# Mutating a nanobody against bacterial tRNA-specific adenosine deaminase

Target, a bacterial tRNA-specific adenosine deaminase: MNPRAAGGLGSNPGTPGARDAGPGPTDDARMEERPDADEHWMREALAEARRAASFGEVPIGAVVVHQGRVVARAHNWRETWRDPTAHAELIALQEASRRLGGWRLAECHLYVTLEPCPMCAGAAMLARVARIVFGAADPKGGALISRMNVLTPGLWNHQPIITGGILGEECGMILKEFFRSLRQARP

Starting nanobody, numbered sequentially along its chain: QVQLVESGGGLVQAGGSLRLSCAASGRTFKNYAMGWFRQAPGKEREFVAVVSRSGDNADYAHSVKGRFTISRDNAKNTVYLQMNSLKPEDTAVYYCAVIVGSSSRGGADYWGQGTQVTVSS

Predicted starting complex, target first:
């Protein structure tokens, strides 16, 4: 059974796959004013990516930040759940919606270690997030700058601010290392 | 190849406990995360729990969190599922599986034959 099907409308069992947001030592209201604020949040997303790798999942992580706090964090669960849509971004957006009590995530910033695919870019736009911040570009599936831009200005009734390249080399390296290790550890 | 054999299922009263085991054979058991899935009659197979390669991390379906604990013993090539506070809704065939990333061989292709768990009310 898909874990998302277990709860009824309005229940509070938590978004499947989402982890406790938890306070960080730098989650106060002034984090957004620091020169390294975007890197700080991307490191939180990278921690989720590393957790994904420990489960044999492609190491992609995401956090949703609202008012200087992480309100949701998740990583890729595609293989474990047998669910092609179990992407870090989608899970994190769903949990943020549950925690904040609505589908509209105005003033939320989505941080993800890999450029979103068309599904996740669309989900972020539909959720009305203020910013999408990604680490590494995705030449094969990226839908913001690489393969296409599904959020071209003027197309939709909402336009997130898009920032790429935050810790981009580190975010890319974790993927390279994962796929290298996968080839070497064949069953 | 990897072969997986589950054991430890049975009939138990609601509120009781069972411990499932999954013995793995094959070359690189400790290189893979391992999971438990279950399938009730007439329903699709669903995720229950997963444990990382080293055993340091685990995650659970919301319906079992707090009641079930997954663990592994890499020296014995065995994965366990400790199931406490069992409910009739936990009645299912339980399968263990290897979790493999985006490889063409996929972790789902390595399933055991399953062990029946029946929880009477």
């Amino acid at each position: 059974m898909n874990p998302r099907a277990a709860g009824g409308l309005g229940s509070n069992p938590g978004t499947p796959g989402a982890r406790d947001a938890g306070p960080g030592p730098t989650d106060d209201a002034r984090m957004e004013e620091r020169p390294d604020a975007d890197e700080h949040w991307m490191r939180e997303a990278l921690a989720e990516a590393r957790r994904a790798a420990s489960f044999g999942e492609v190491p992609i992580g995401a956090v949703v930040v609202h008012q200087g706090r992480v309100v949701a964090r998740a990583h890729n669960w595609r293989e474990t759940w047998r669910d092609p849509t179990a992407h870090a971004e989608l899970i994190a957006l769903q949990e943020a919606s549950r925690r904040l009590g609505g589908w509209r995530l105005a003033e939320c910033h989505l941080y993800v270690t890999l450029e979103p695919c068309p599904m996740c870019a669309g989900a972020a736009m539909l959720a009305r997030v203020a910013r999408i911040v990604f680490g590494a570009a995705d030449p094969k599936g990226g839908a913001l700058i690489s393969r296409m831009n599904v959020l071209t200005p003027g197309l939709w009734n909402h336009q997130p601010i898009i920032t790429g390249g935050i810790l981009g080399e580190e975010c890319g390296m974790i993927l390279k290392e994962f796929f290298r290790s996968l080839r070497q550890a064949r069953p | 190849q990897v072969q997986l054999v589950e054991s430890g299922g049975g009939l138990v009263q609601a509120g009781g406990s069972l411990r499932l085991s999954c013995a793995a054979s094959g070359r690189t058991f400790k290189n893979y995360a391992m999971g438990w899935f279950r399938q009730a009659p007439g329903k699709e197979r669903e995720f229950v729990a997963v444990v990382s390669r080293s055993g340091d991390n685990a995650d659970y379906a919301h319906s079992v969190k707090g009641r079930f604990t997954i663990s592994r013993d890499n020296a014995k090539n065995t994965v366990y599922l400790q199931m406490n506070s069992l409910k009739p809704e936990d009645t299912a065939v339980y399968y263990c599986a290897v979790i493999v990333g985006s490889s063409s061989r996929g972790g789902a292709d390595y399933w055991g034959q399953g062990t029946q768990v029946t929880v009477s009310s």

All structures here are predicted, and every verdict on binding comes from scoring their interfaces, not from measurement.

## Leucine in place of Ser52

The nanobody's Ser52, in CDR2, lies against Ser54 and Phe55 of a target helix. What happens with leucine here?

The variant is predicted to bind far worse than its parent, the starting design, and cannot be placed on the target with confidence. A likely reason is that the space beside the helix is too tight for leucine. Serine stays.

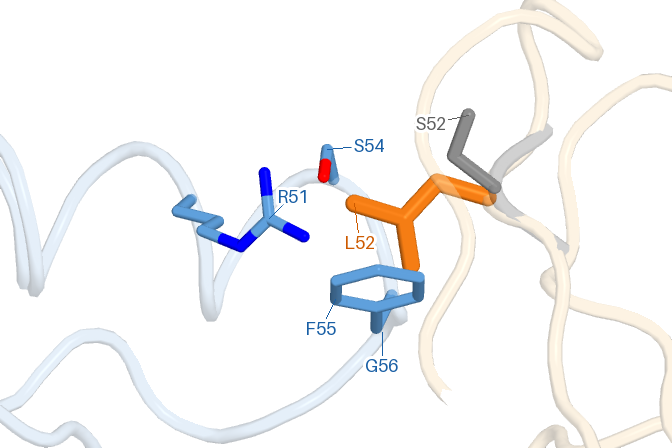
Leucine in place of Ser52, overlaid on the parent's pose near target Arg51, Ser54, Phe55 and Gly56, with the old side chain gray, the new one orange and target residues blue. These views use one predicted model apiece and draw its polar contacts as dashes; the text goes by what most predictions agree on, which may be fewer bonds.

## Phenylalanine in place of Tyr110

Tyr110, in CDR3, only grazes the target's Pro187. How does phenylalanine, the same ring without the hydroxyl, compare?

Predicted binding is essentially unchanged, and the parent stands. The new ring rests more fully on Pro187, while the nanobody's Asn31 loses contact with target Ala185. The two shifts may offset each other.

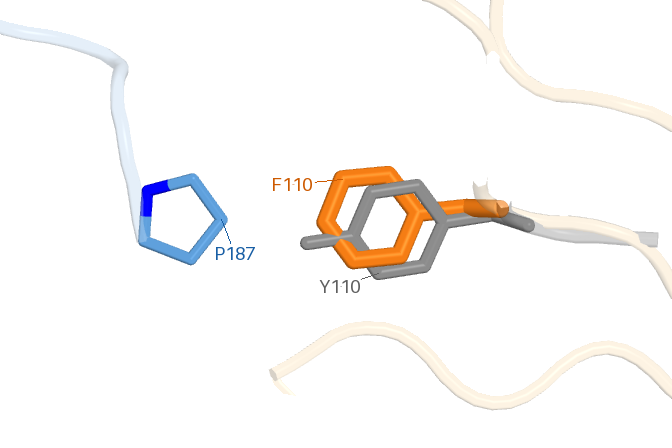
Phenylalanine in place of Tyr110, with target Pro187.

## Tryptophan in place of Asp59

Asp59, in CDR2, sits against the target's Trp77. What does a tryptophan do in its place?

It is strongly disfavored by the calculation and is dropped. No reliable binding pose emerges. Aromatic rings can stack well, but this one may be too bulky for the site, and it also removes a negative charge.

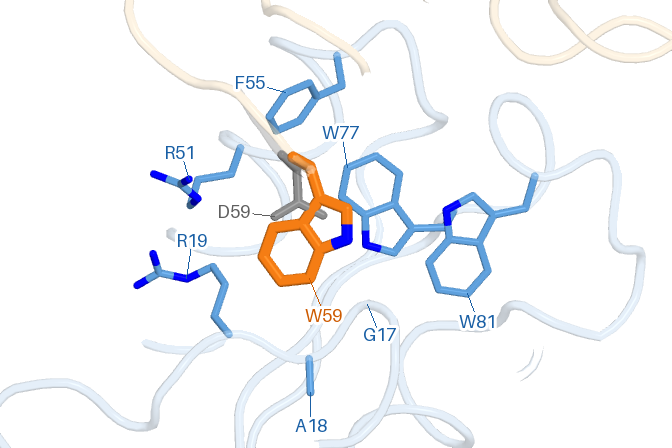
Tryptophan in place of Asp59, with target residues including Arg51, Phe55, Trp77 and Trp81.

## Alanine in place of Gly101

Gly101, in CDR3, makes a backbone-to-backbone hydrogen bond with the target's Gly56. What follows from adding a methyl group to make alanine?

The mutation is predicted to improve binding, and this variant becomes the parent. Ala101 touches Phe178 on a target helix. The methyl group probably adds a small hydrophobic contact where glycine offers no side chain, and it may also steady the loop.

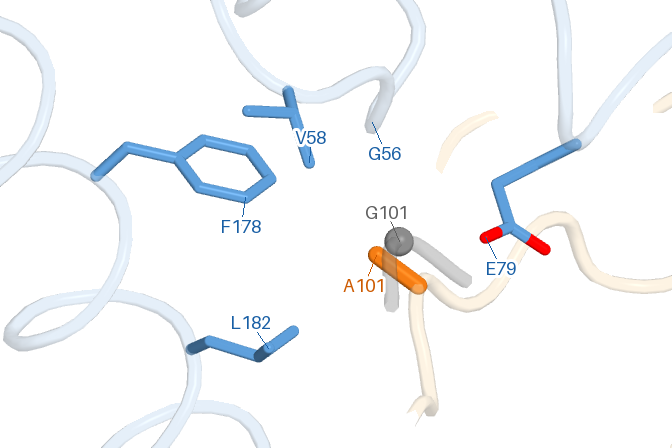
Alanine in place of Gly101, with target Gly56, Val58, Glu79, Phe178 and Leu182.

## Aspartate in place of Ala33

Ala33, in CDR1, rests on the ring of the target's Phe55. How does aspartate fare there?

This variant is far inferior by the score, with no dependable pose, so alanine remains. Pressing a carboxylate against a nonpolar ring would strip away its water without supplying a partner, which may explain the result.

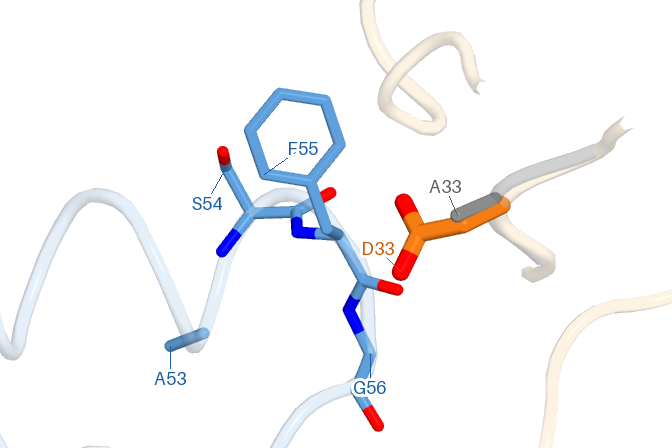
Aspartate in place of Ala33, overlaid on the parent's pose near target Ala53, Ser54, Phe55 and Gly56.

## Histidine in place of Ser52

In the Ala101 parent, Ser52 still meets the target's Ser54 and Phe55. What is the effect of histidine, a polar ring?

Predicted binding is much weaker, and the mutation is set aside. The model finds no convincing way to seat the variant. Histidine and leucine differ in chemistry but both exceed serine in size, which points to crowding.

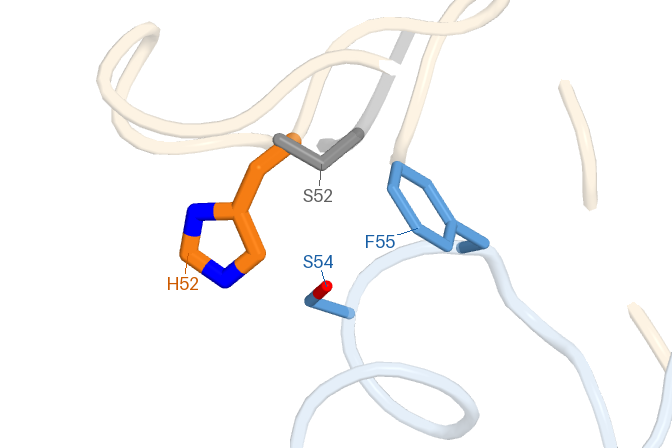
Histidine in place of Ser52, with target Ser54 and Phe55.

## Phenylalanine in place of Asp59

The nanobody's Asp59 lies against target Trp77. What about phenylalanine, a smaller aromatic than tryptophan?

It is predicted to impair binding, though less severely than tryptophan, and aspartate is kept. Phe59 reaches the target's Gly17, Trp77 and Trp81, so wider contact does not guarantee a better design. With target Arg51 nearby, losing the negative charge may cost more than the ring gains.

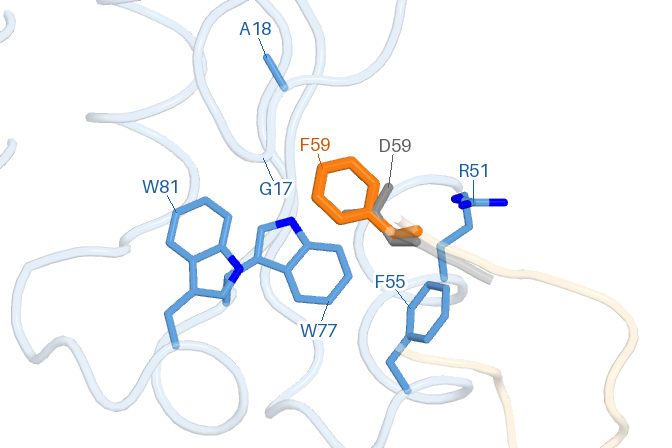
Phenylalanine in place of Asp59, with target residues including Gly17, Arg51, Trp77 and Trp81.

## Lysine in place of Ala101

The parent's Ala101 touches target Phe178. What changes with a long, positively charged lysine?

The calculation rates the two about equally, and alanine stays. Lys101 lies along the target's Glu79 and Leu182 instead of Phe178. Hydrogen bonds also appear from the nanobody's His62 to the backbone of target Pro13, and from the backbone of its Ser102 to target Glu79. The position seems to have room for a longer side chain, which trades one set of contacts for another.

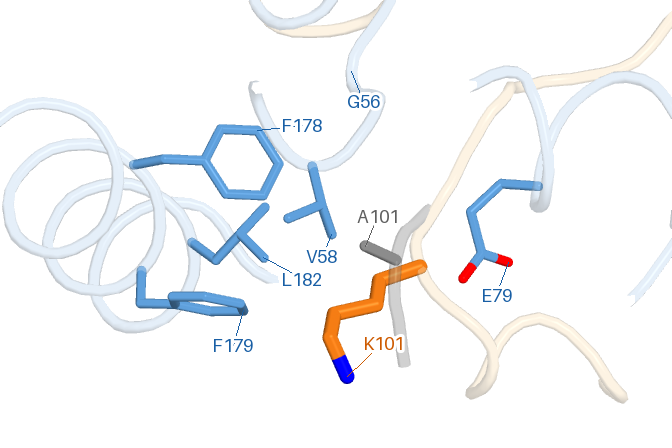
Lysine in place of Ala101, with target residues including Glu79, Phe178 and Leu182.

## Glycine in place of Ser102

Ser102, in CDR3, just brushes the target's Glu79. What happens when glycine removes its side chain?

The score hardly moves, so the parent is retained. Gly102 makes only glancing contact with target Glu79 and Leu182, and the nanobody's Ile99 comes to rest on target Thr80. The serine side chain apparently contributes little.

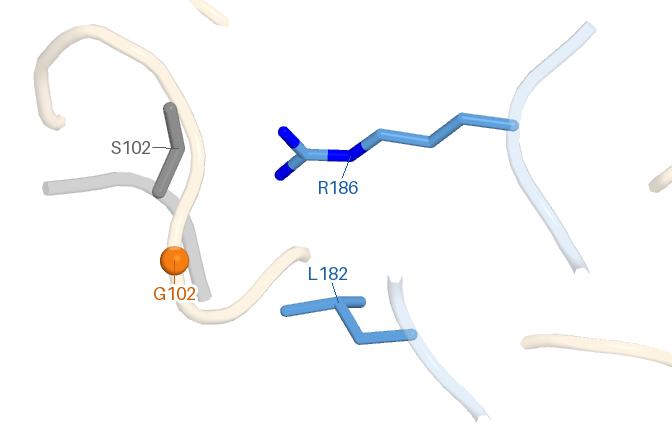
Glycine in place of Ser102, with target Leu182 and Arg186.

## Leucine in place of Asn57

Asn57, in CDR2, hydrogen-bonds to the target's Arg51 and Ser54 in the starting design, but in the present parent it simply lies against Phe55. How does leucine, similar in size but nonpolar, compare?

The leucine variant is superior by the score and takes over as the parent. Leu57 contacts both Phe55 and Arg51 of the target. A hydrocarbon side chain probably suits the aromatic ring and the arginine's carbon stem better than an amide that has no hydrogen bond to the target.

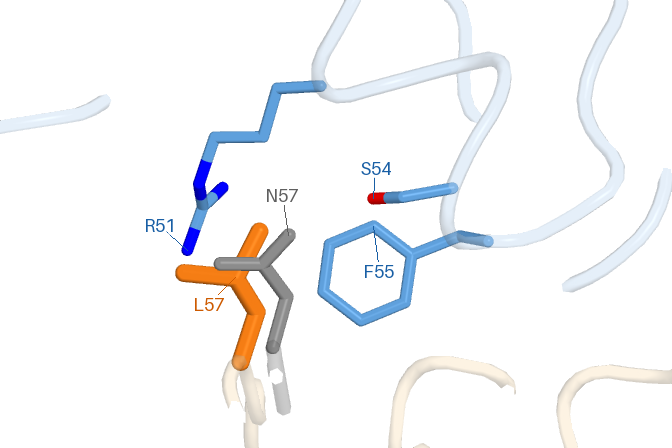
Leucine in place of Asn57, with target Arg51, Ser54 and Phe55.

## Leucine in place of Ser52, alongside Leu57 and Ala101

Ser52 continues to touch target Ser54 and Phe55. How does leucine behave here now that the parent carries Leu57 and Ala101?

Once again the variant is predicted to bind far worse and has no trustworthy pose. The mutations elsewhere do not appear to make room at this position, and serine stays.

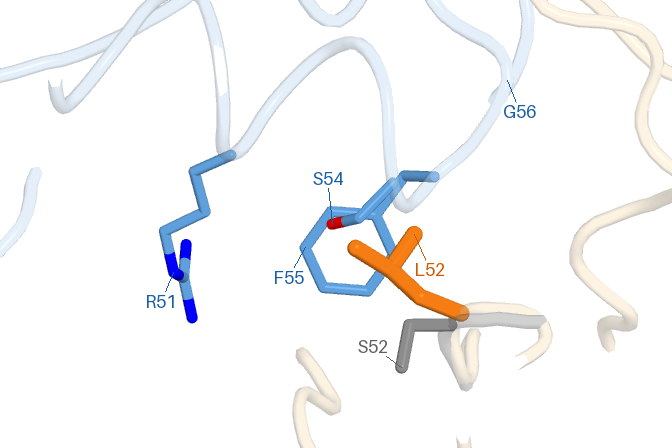
Leucine in place of Ser52, overlaid on the current parent's pose near target Arg51, Ser54, Phe55 and Gly56.

## Glutamate in place of Asp59

Asp59 still rests against target Trp77. What does glutamate, with the same charge and a longer reach, do?

Predicted binding stays about level, and the mutation is not carried forward. Glu59 forms a salt bridge with the target's Arg51 and touches Phe55 and Trp77. The contacts do not explain why that bridge brings no gain. Still, an acid is tolerated where both aromatics are disfavored, suggesting that charge or modest bulk matters.

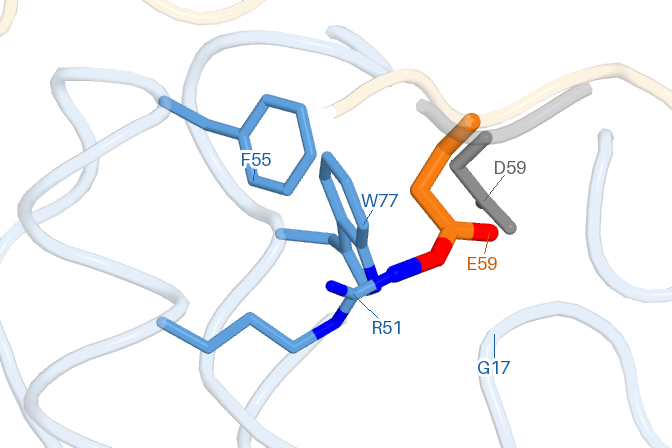
Glutamate in place of Asp59, with target Gly17, Arg51, Phe55 and Trp77.

## Leucine in place of Arg27

Arg27, in CDR1, sits close to another positive charge, the target's Arg186. What comes of substituting an uncharged leucine?

The calculation shows no real preference, and arginine remains. Leu27 makes no consistent contact with the target. Any repulsion between the arginines is probably weak, as expected if both can move and stay in water.

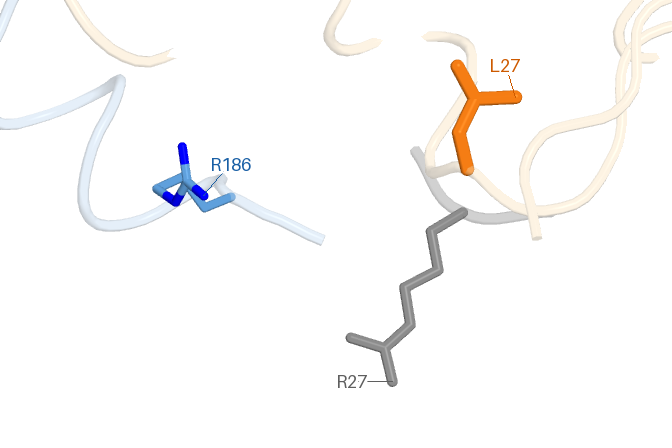
Leucine in place of Arg27, with target Arg186.

## Arginine in place of Val50

Val50, in CDR2, lies against the target's Phe55, Trp77 and Thr80. What happens when this small hydrophobic residue gives way to arginine?

Predicted binding is stronger, making this variant the new parent. Arg50 keeps contact with Phe55 and Trp77, forms a salt bridge with target Glu57, and hydrogen-bonds to target His75 and Thr80. Its long stem can lie along the rings while its charged tip reaches polar partners beyond valine's range, which likely accounts for the gain.

Neighbors may help too. The nanobody's Phe47 now touches target Trp77, and target Arg51 forms a salt bridge with the nanobody's Asp59 and a hydrogen bond with the backbone of its Ala58.

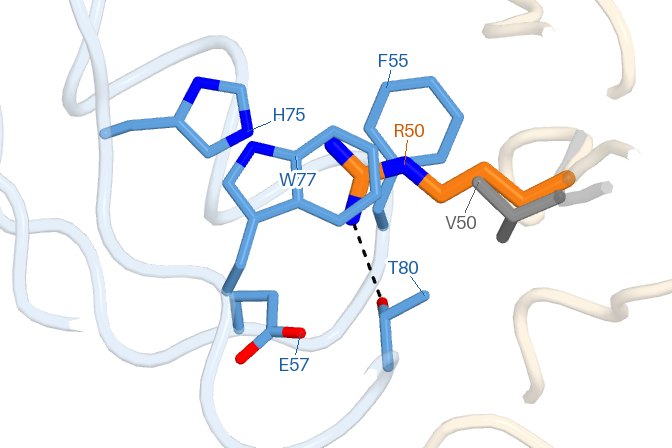
Arginine in place of Val50, with target Phe55, Glu57, His75, Trp77 and Thr80.

## Glutamine in place of Ser52

With Arg50 in the parent, Ser52 remains against target Ser54 and Phe55. How does a flexible, polar glutamine fare?

The calculation heavily disfavors it, and it is discarded. Its position on the target is left uncertain. Nonpolar, aromatic and flexible polar replacements have all had this result, so size is the simplest explanation, although loss of serine's hydroxyl could also matter.

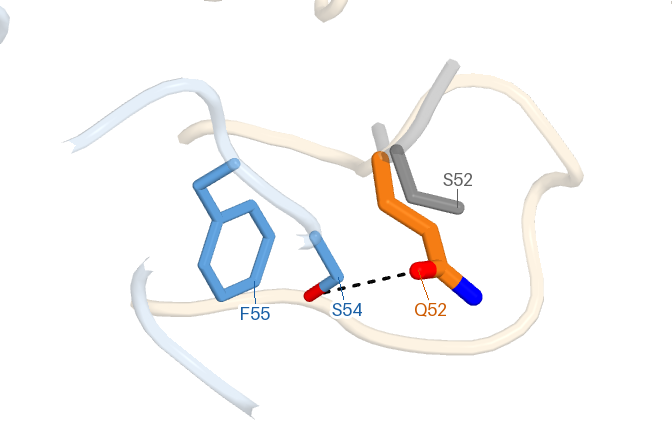
Glutamine in place of Ser52, with target Ser54 and Phe55.

## Aspartate in place of Ala97

Ala97, at the base of CDR3, has only marginal contact with the target's Arg82. What does an aspartate do here?

The variant scores about the same as the parent, which is kept. Asp97 does form a salt bridge with Arg82. The nanobody's Asp109 already pairs with that arginine in the parent, so another acid may add little.

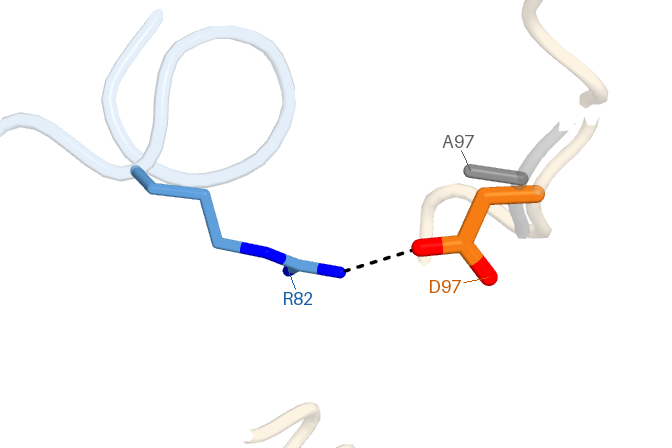
Aspartate in place of Ala97, with target Arg82.

## The resulting design

The best design carries alanine in place of Gly101, leucine in place of Asn57 and arginine in place of Val50. It is predicted to bind far better than the starting nanobody, though confidence in its modelled interface is only moderate.

Its sequence is: QVQLVESGGGLVQAGGSLRLSCAASGRTFKNYAMGWFRQAPGKEREFVARVSRSGDLADYAHSVKGRFTISRDNAKNTVYLQMNSLKPEDTAVYYCAVIVASSSRGGADYWGQGTQVTVSS

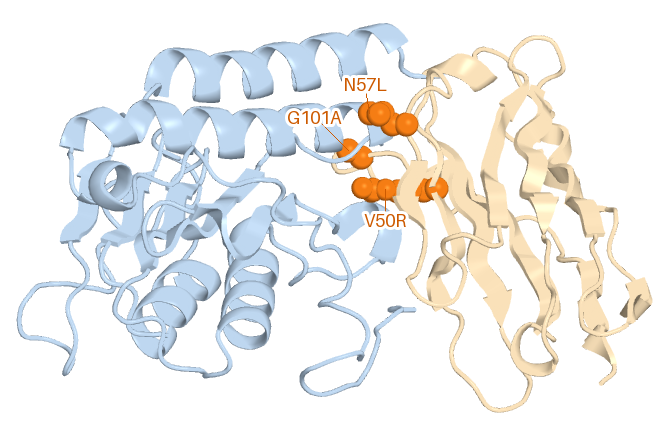
The whole final complex, with the target pale blue, the nanobody pale orange and the side chains that differ from the start as orange spheres.

## What this target wants from a binder

The predictions favor close packing around the target's Phe55, with a small uncharged residue at nanobody position 33, serine at 52 and nonpolar leucine at 57. At position 50 they favor arginine, which spans target Phe55 and Trp77 to reach Glu57, His75 and Thr80. Position 59 does best with an acid, aspartate or glutamate, facing target Arg51. At 101, alanine is preferred to glycine beside target Phe178, and lysine does about as well.

In the final model, the framework's Phe37 and Phe47 also cover the target patch formed by Trp77, Thr80 and Trp81, and the nanobody's Asp109 pairs with target Arg82, though no step tests these residues.

The calculations argue against larger side chains at 52, aspartate at 33 and aromatic rings at 59. The mutations tried at 27, 97, 102 and 110 make little difference, and a new salt bridge alone is no assurance of stronger predicted binding.